# Side-chain edits to a minibinder against UPF0342 protein SZO_10960

The starting design was a 74-residue helical minibinder modelled against UPF0342 protein SZO_10960 of Streptococcus equi subsp. zooepidemicus. All structures and binding outcomes described here were computed, and none was measured.

Target sequence: MSQDIYDYANKLERAVRALPEYRKALEAREEIKADEAASQLFDEFVAVQEKLQGLMQTGQLPTETEQADIQALSQKIEANDLLKGYFNAQQALSIYVNDIERIVFAPLKDLAK

Starting design: SAEQYIRLLRAFFAERIKKPLILYVAGVALVEAESEAQREETMRLVREYFADDPGAEEELRRHYERLAEAKRRR

Folding the sequences together gives this model.
């Protein structure tokens, strides 16, 4: 009986992997990995996330140097078709994921009422 | 300018980055906004992404207040 809930979770995981939107996001990520410039730009995006996490934890604004770095990154992302393709594919996938989250978490939201 | 942070928010929404970081970056965008249009776009994104989360705007307000104070001290 408790095993049935995990069977449903496994089926859901496979259904997500079967989505065309998931496969497009995976293909886009692989294209980034195969392109040296796109890979480095993706790494810069991850590094900016980590920098912003630190600033958030200390309640600080980015410094002028950090803002310039973020601006340069933002412009490079806008100019890179592989990064744009990846974020577009992720956005399409996120519609499904957001809906699934809402359904799965509804019982927990009910408990908090 | 807030434009770089607004673009970053769009990428973060696509990556499904955690709520606290998204709301921090939205707070930065509000503090650095140079126009009402930039503030409106920031709030539009936050409301769309967190439509089912009534606490998100209050958390954003707390980030904004901390960051606005930090900017005044510069």
């Amino acid at each position: 009986m408790s095993q049935d809930i995990y069977d449903y979770a496994n089926k859901l995981e496979r259904a997500v992997r079967a989505l065309p939107e998931y496969r497009k996001a995976l293909e886009a990520r692989e294209e980034i990995k195969a392109d040296e410039a796109a890979s480095q730009l993706f790494d810069e995006f991850v590094a900016v996330q980590e920098k912003l996490q630190g600033l958030m934890q200390t309640g600080q604004l980015p410094t002028e140097t950090e803002q310039a770095d973020i601006q340069a990154l933002s412009q490079k992302i806008e100019a890179n078709d592989l990064l744009k393709g990846y974020f577009n594919a992720q956005q399409a996938l996120s519609i499904y994921v957001n809906d699934i989250e809402r359904i799965v978490f509804a019982p927990l939201k009910d408990l908090a009422k | 300018s807030a434009e770089q942070y607004i673009r970053l928010l769009r990428a973060f929404f696509a990556e499904r980055i955690k709520k606290p970081l998204i709301l921090y970056v939205a707070g930065v965008a509000l503090v650095e906004a140079e126009s009402e249009a930039q503030r409106e776009e920031t709030m539009r994104l936050v409301r769309e992404y967190f439509a089912d989360d009534p606490g998100a705007e209050e958390e954003l307000r707390r980030h904004y207040e901390r960051l606005a104070e930090a900017k005044r001290r510069r």

Binder helix 1 ran from target I70 and Q71 to the target's aromatic F45, Y86 and F87. In the following loop, binder R16 reached target N98 and E101. Helix 2 covered target L52, L55 and M56 and the loop residues L61 and P62, where helix 4 also made contact. Each trial edited the best design so far, called the incumbent.

## Trial 1: P20→L

Binder P20, in helix 2, rested on target M56. Should it become leucine, the prediction ran, recognition of the target would deteriorate sharply. L20 still met M56, but the pose shifted and binder Q4 left target I70 and Q71 for N10. Proline may have helped set the geometry of helix 2.

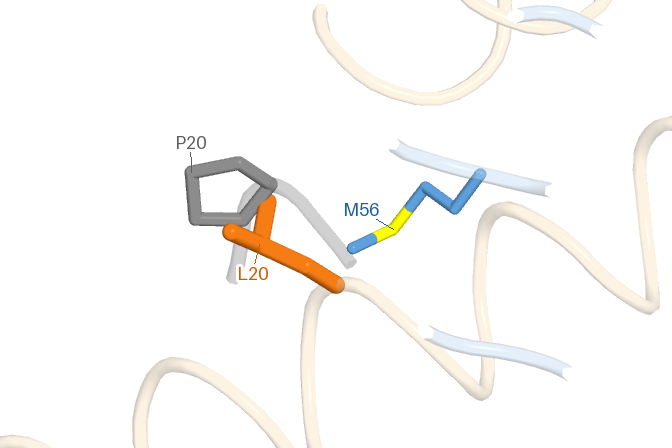
P20→L beside target M56, with the old binder laid onto the new pose, the old side chain in gray, the new one in orange and the target in blue. Only one of the repeated predictions is pictured each time, with dashes for its possible hydrogen bonds; the description keeps to bonds found in a majority of the models.

## Trial 2: E15→L

Binder E15, in helix 1, lay against target F45, Y86 and F87 and hydrogen-bonded to Y86. The leucine variant's predicted binding was on par with the incumbent's, and it was not retained. L15 kept the aromatic neighbours and added target Q90, so nonpolar packing perhaps offset the lost hydrogen bond.

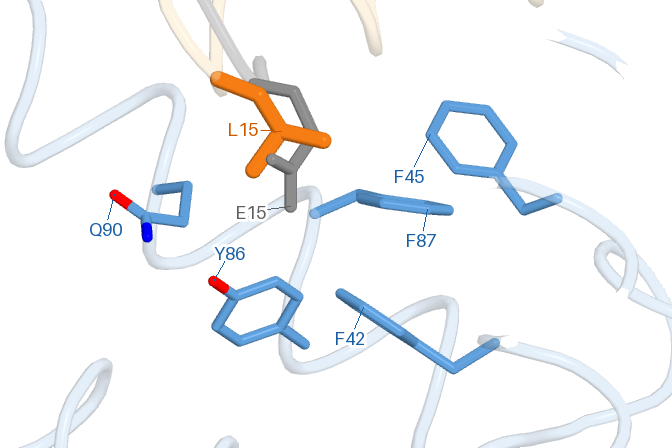
E15→L among target F45, Y86, F87 and Q90.

## Trial 3: Q4→Y + R16→L

Binder Q4, in helix 1, touched target I70 and Q71. Binder R16 lay along target S94 and V97, with a hydrogen bond to N98 and a salt bridge to E101. Compared with the incumbent, the variant lost predicted affinity. Y4 hydrogen-bonded to target Q71 and traded I70 for S74, while L16 kept only S94 and V97. Losing arginine's polar bonds was a plausible cost, although neither edit was isolated.

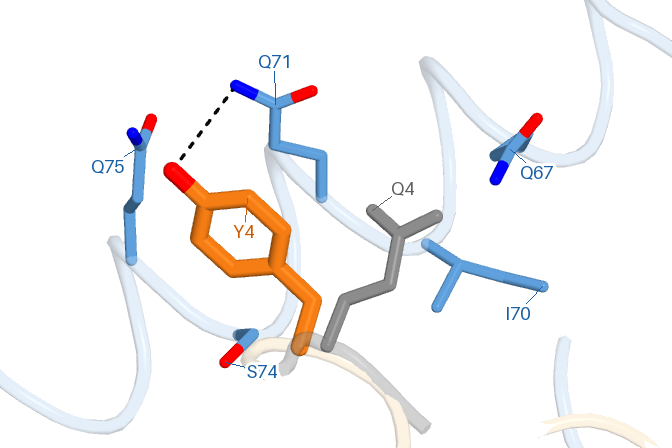
Q4→Y near target I70, Q71 and S74.

## Trial 4: L21→N

Binder L21, in helix 2, met target L52. Once asparagine was in place, the modelled binder probably bound more loosely. N21 touched target Q53 instead, and binder V25 took up contact with L52. A polar amide was presumably a poorer partner for that leucine.

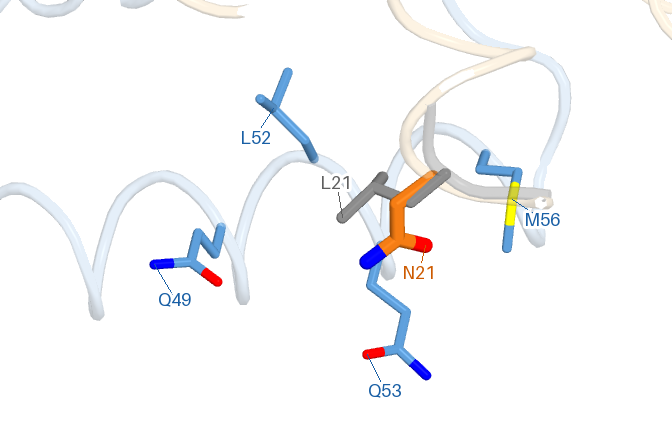
L21→N near target Q49, L52, Q53 and M56.

## Trial 5: Q4→Y + V28→W

Binder Q4 bordered target I70 and Q71, and V28, in helix 2, sat against target L61 and P62. With both edits made, recognition was predicted to deteriorate severely. The binder could not be placed reliably, leaving no contacts to interpret. Tryptophan may have been too large beside the target loop, but its effect was not separated from the tyrosine's.

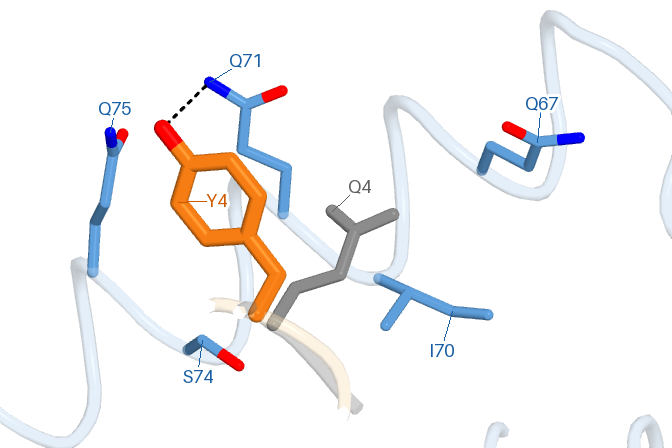
Q4→Y with target Q67, I70, Q71 and S74.

## Trial 6: A11→L

Binder A11, in helix 1, faced target F45 and F87. The leucine variant's computed binding was stronger than the incumbent's, and it became the new incumbent. L11 retained both phenylalanines and also reached target I77. The longer side chain probably filled hydrophobic space that a methyl group had left empty.

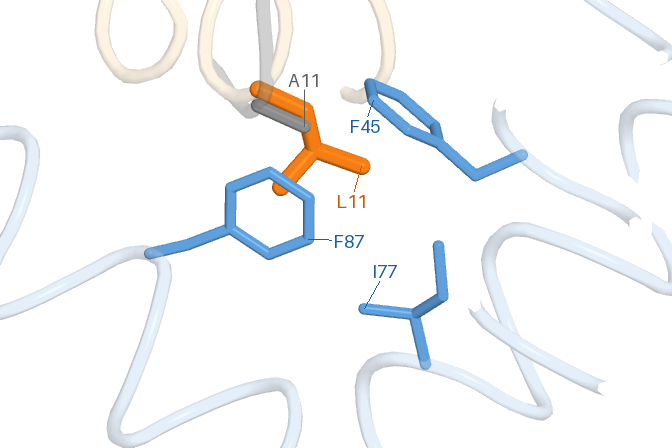
A11→L among target F45, I77 and F87.

## Trial 7: Q4→S

Binder Q4 still contacted target I70 and Q71. Relative to the incumbent, the serine variant showed essentially no change in predicted affinity and was set aside. S4 touched only Q71, suggesting that glutamine's longer reach contributed little.

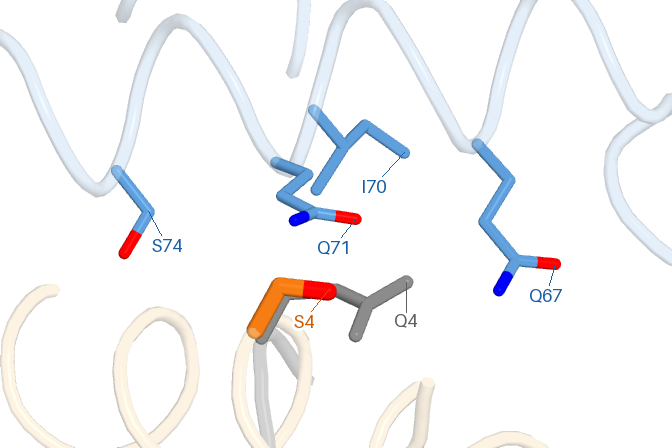
Q4→S near target I70 and Q71.

## Trial 8: Q4→P + P20→S

Binder Q4 adjoined target I70 and Q71, and binder P20 met target M56. Once both were replaced, the binder was expected to bind more loosely. P4 kept only Q71, S20 stayed on M56, and binder R74 lost its hydrogen bond to the backbone of target P62. Adding or removing proline alters backbone freedom, so this trial alone could not assign the loss.

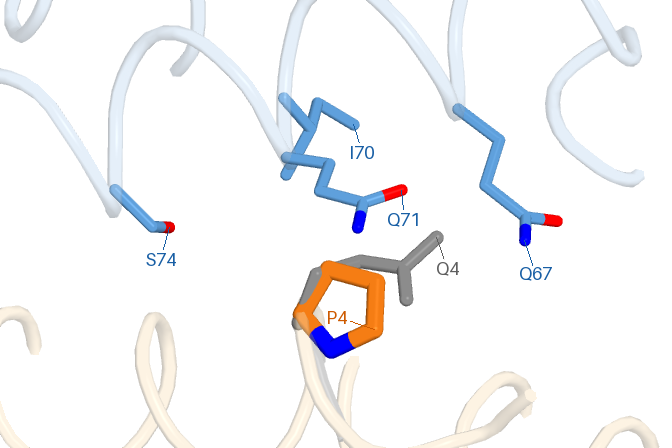
Q4→P with target Q67, I70, Q71 and S74.

## Trial 9: E15→R

In the incumbent, binder E15 leaned on target Y86 and hydrogen-bonded to Y86 and Q90. Should arginine replace it, recognition was predicted to continue about unaltered, so the incumbent stood. R15 lay against target F45, Y86 and F87 without those bonds. Tolerance of the reversal suggested that the site did not need a negative charge.

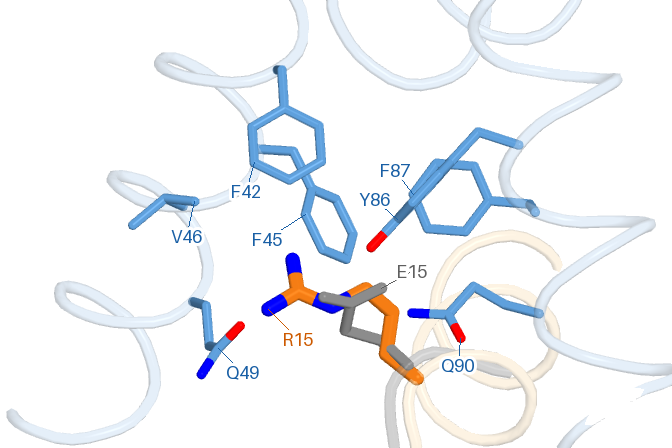
E15→R among target F45, Y86, F87 and Q90.

## Trial 10: E15→Y + R16→H

Binder E15 made polar bonds to target Y86 and Q90, as R16 did to target N98 and E101. The doubly edited variant's predicted binding was weaker than the incumbent's. Y15 spread across target F42, F45, Q49, Y86, F87 and Q90, whereas H16 kept target V97 and N98 but lost S94 and E101. As in trial 3, the missing salt bridge was a possible cause, though the bulky tyrosine may also have contributed.

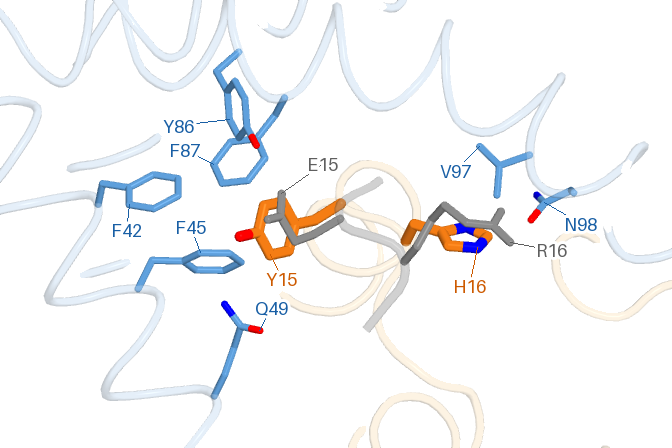
E15→Y + R16→H with target F45, Y86, F87, V97 and N98.

## Trial 11: Q4→P

Binder Q4, beside target I70 and Q71, was this time changed to proline alone. Compared with the incumbent, the variant showed a slight gain in predicted affinity and was carried forward. P4 kept both neighbours, and binder L8 gained target V48. Proline is often tolerated in a helix's first turn and may have steadied this one. The result also implicated P20→S in the loss in trial 8.

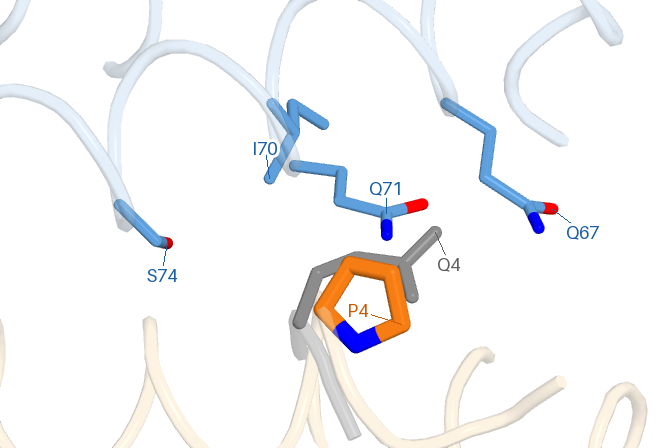
Q4→P beside target I70 and Q71.

## Trial 12: L21→H

Binder L21 now touched target L52 and M56. Once histidine took its place, the binder was predicted to bind far more loosely. H21 hydrogen-bonded to target Q49 and contacted L52 and Q53, while binder F12 lost target F45 and L52. Together with the asparagine result, this suggested that polar groups disturbed a hydrophobic part of the interface.

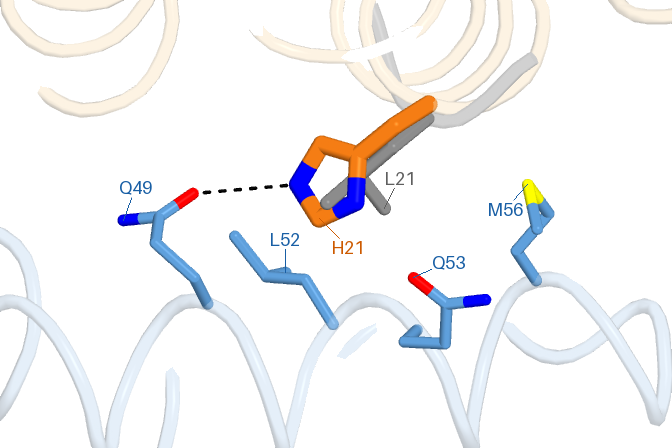
L21→H among target Q49, L52, Q53 and M56.

## Trial 13: P4→V + I17→P

Binder P4 rested on target I70 and Q71, and binder loop residue I17 on target Q49. Were both edits made, recognition was expected to deteriorate. V4 added target Q67, but P17 only grazed Q49, and binder F12 lost target L52. Proline may have constrained the loop unfavorably, and the small benefit of P4 was presumably forfeited too.

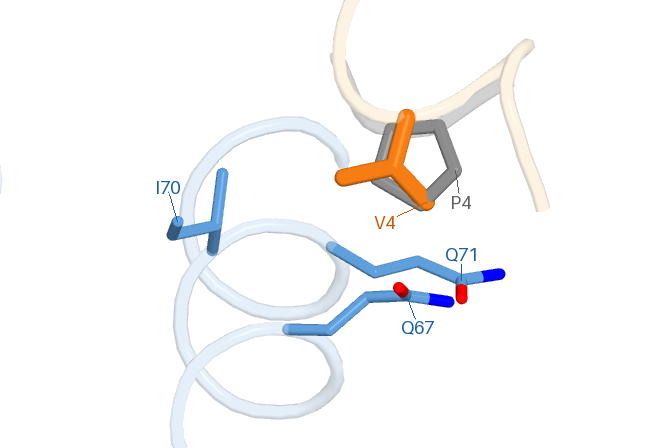
P4→V near target Q67, I70 and Q71.

## Trial 14: L8→M + F12→I

In binder helix 1, L8 contacted target F45 and V48, and F12 spanned target F45, Q49 and L52. The variant's computed binding was far weaker than the incumbent's. M8 exchanged V48 for target I70, and I12 no longer reached L52. Isoleucine probably could not cover the same surface as the aromatic ring, although either edit could have been responsible.

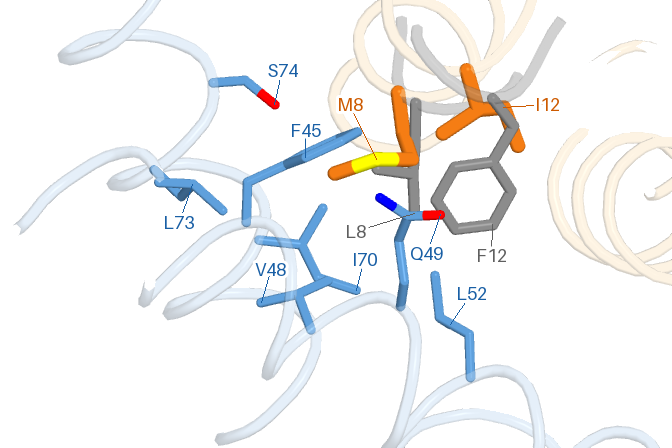
L8→M + F12→I with target F45, V48, Q49, L52 and I70.

## Trial 15: I17→E + V28→I

Binder I17 met target Q49, and binder V28 met target L61 and P62. Against the incumbent, the binder carrying both edits lost predicted affinity. E17 found no lasting partner, I28 kept valine's contacts, and binder F12 lost target F45 and L52. These changes pointed tentatively to the glutamate, which replaced a packed nonpolar group with a charge.

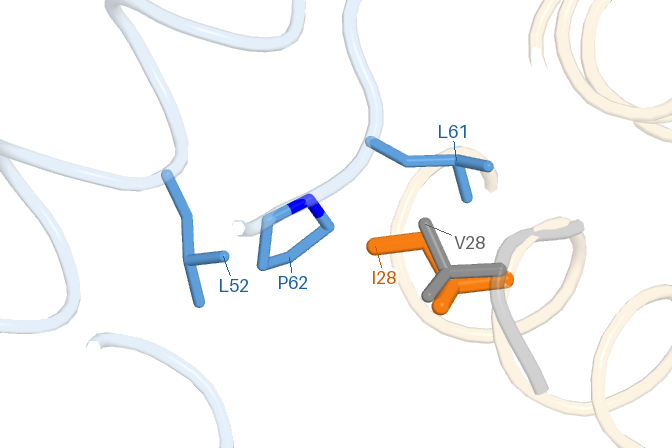
V28→I near target L52, L61 and P62.

## Trial 16: V28→F + L67→Q

Binder V28 lay on target L61 and P62, and binder L67, in helix 4, also touched L61. Once both were changed, the modelled binder bound much more loosely. The new residues kept those contacts, but F28 also reached target Q67, and binder Y5 lost its hold on target P62 and Q67. The ring may have crowded out Y5, while glutamine offered L61 a less hydrophobic partner.

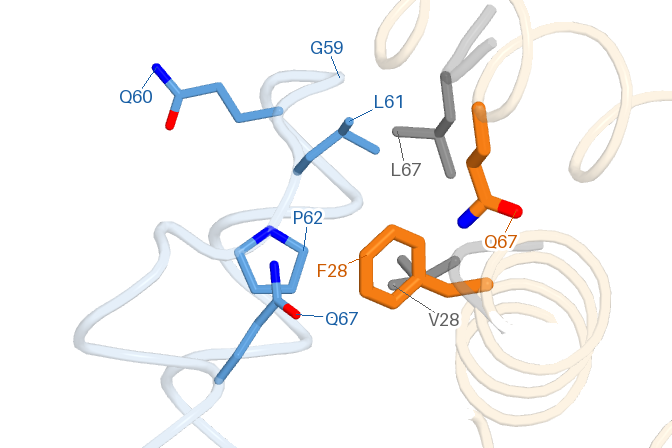
V28→F + L67→Q around target L61, P62 and Q67.

## Trial 17: E15→V + V28→I

Binder E15 touched target F45 and Y86 and hydrogen-bonded to Y86 and Q90, while binder V28 adjoined target L61 and P62. With both edits made, recognition was predicted to improve, and the variant became the incumbent. V15 nestled against target F45, F87 and Q90, and I28 stayed on L61 and P62. A compact nonpolar group may have suited the aromatic patch, and isoleucine may have fitted the loop more snugly, but neither edit was tested alone.

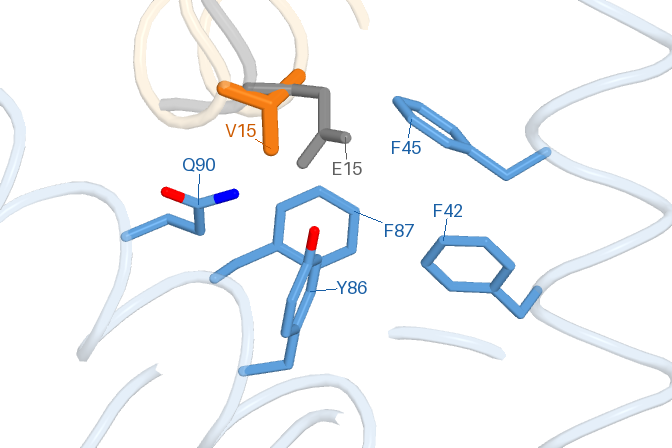
E15→V among target F45, Y86, F87 and Q90.

## Trial 18: L11→F + V15→L

Binder L11 contacted target F45, I77 and F87, and binder V15 contacted target F45, F87 and Q90. The variant's predicted binding was weaker than the incumbent's. F11 added target S74 and E78, and L15 added target Y86, but binder I17 lost target Q49. Enlarging both side chains may have overfilled their shared patch.

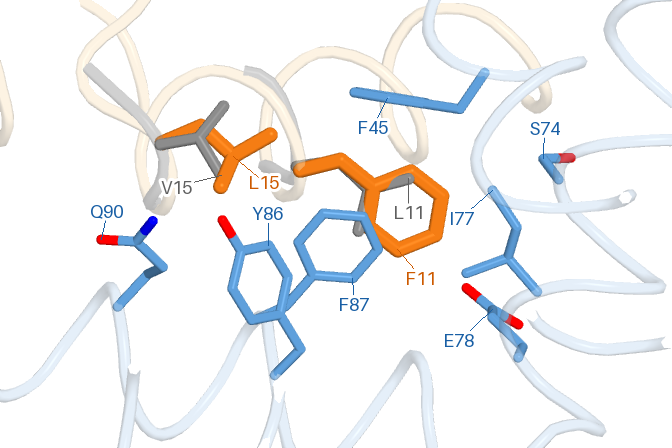
L11→F + V15→L with target F45, I77, E78, Y86 and F87.

## The final design

The best design came from trial 17 and carried Q4→P + A11→L + E15→V + V28→I. Its predicted binding was far stronger than that of the starting design, and its interface was modelled with confidence.

Final sequence: SAEPYIRLLRLFFAVRIKKPLILYVAGIALVEAESEAQREETMRLVREYFADDPGAEEELRRHYERLAEAKRRR

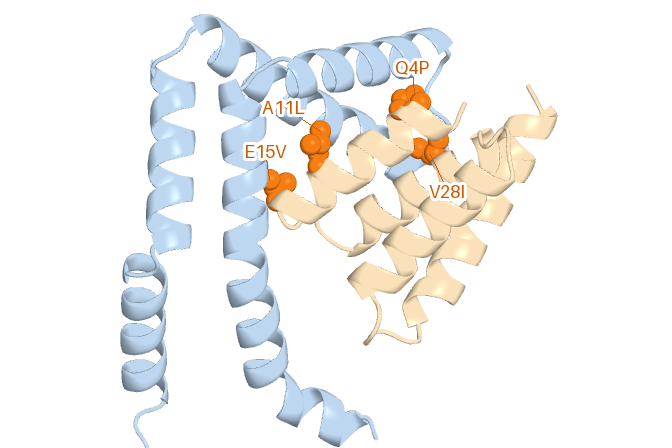
The final complex, with the target in pale blue, the binder in pale orange and the side chains that differ from the start as orange spheres.

## What the target wanted from a binder

The predictions favored nonpolar side chains of well-matched size on target F45, I77 and F87. Leucine at binder position 11 gave the clearest gain from a single edit. Position 15 tolerated leucine or either charge, and valine there was favored together with isoleucine at position 28, against target L61 and P62.

The favored design also kept binder L8, F12, I17 and L21 along the target stretch from F45 to L52, and binder P20 on target M56. Binder R16 supplied a long, positively charged side chain for target N98 and E101. Support for L8, F12, R16 and I17 came only from paired edits, and binder Y5 and Y24, which combined aromatic packing with hydrogen bonds, were never varied. Proline was mildly preferred at position 4.

The predictions disfavored replacing binder P20 or placing polar residues at position 21. Paired edits also argued against aromatic residues at position 28, proline or glutamate at 17, and enlarging 11 and 15 together beyond leucine and valine. Wider contact by one side chain often accompanied weaker predicted binding, so the predictions favored modest changes that left the neighbouring packing intact.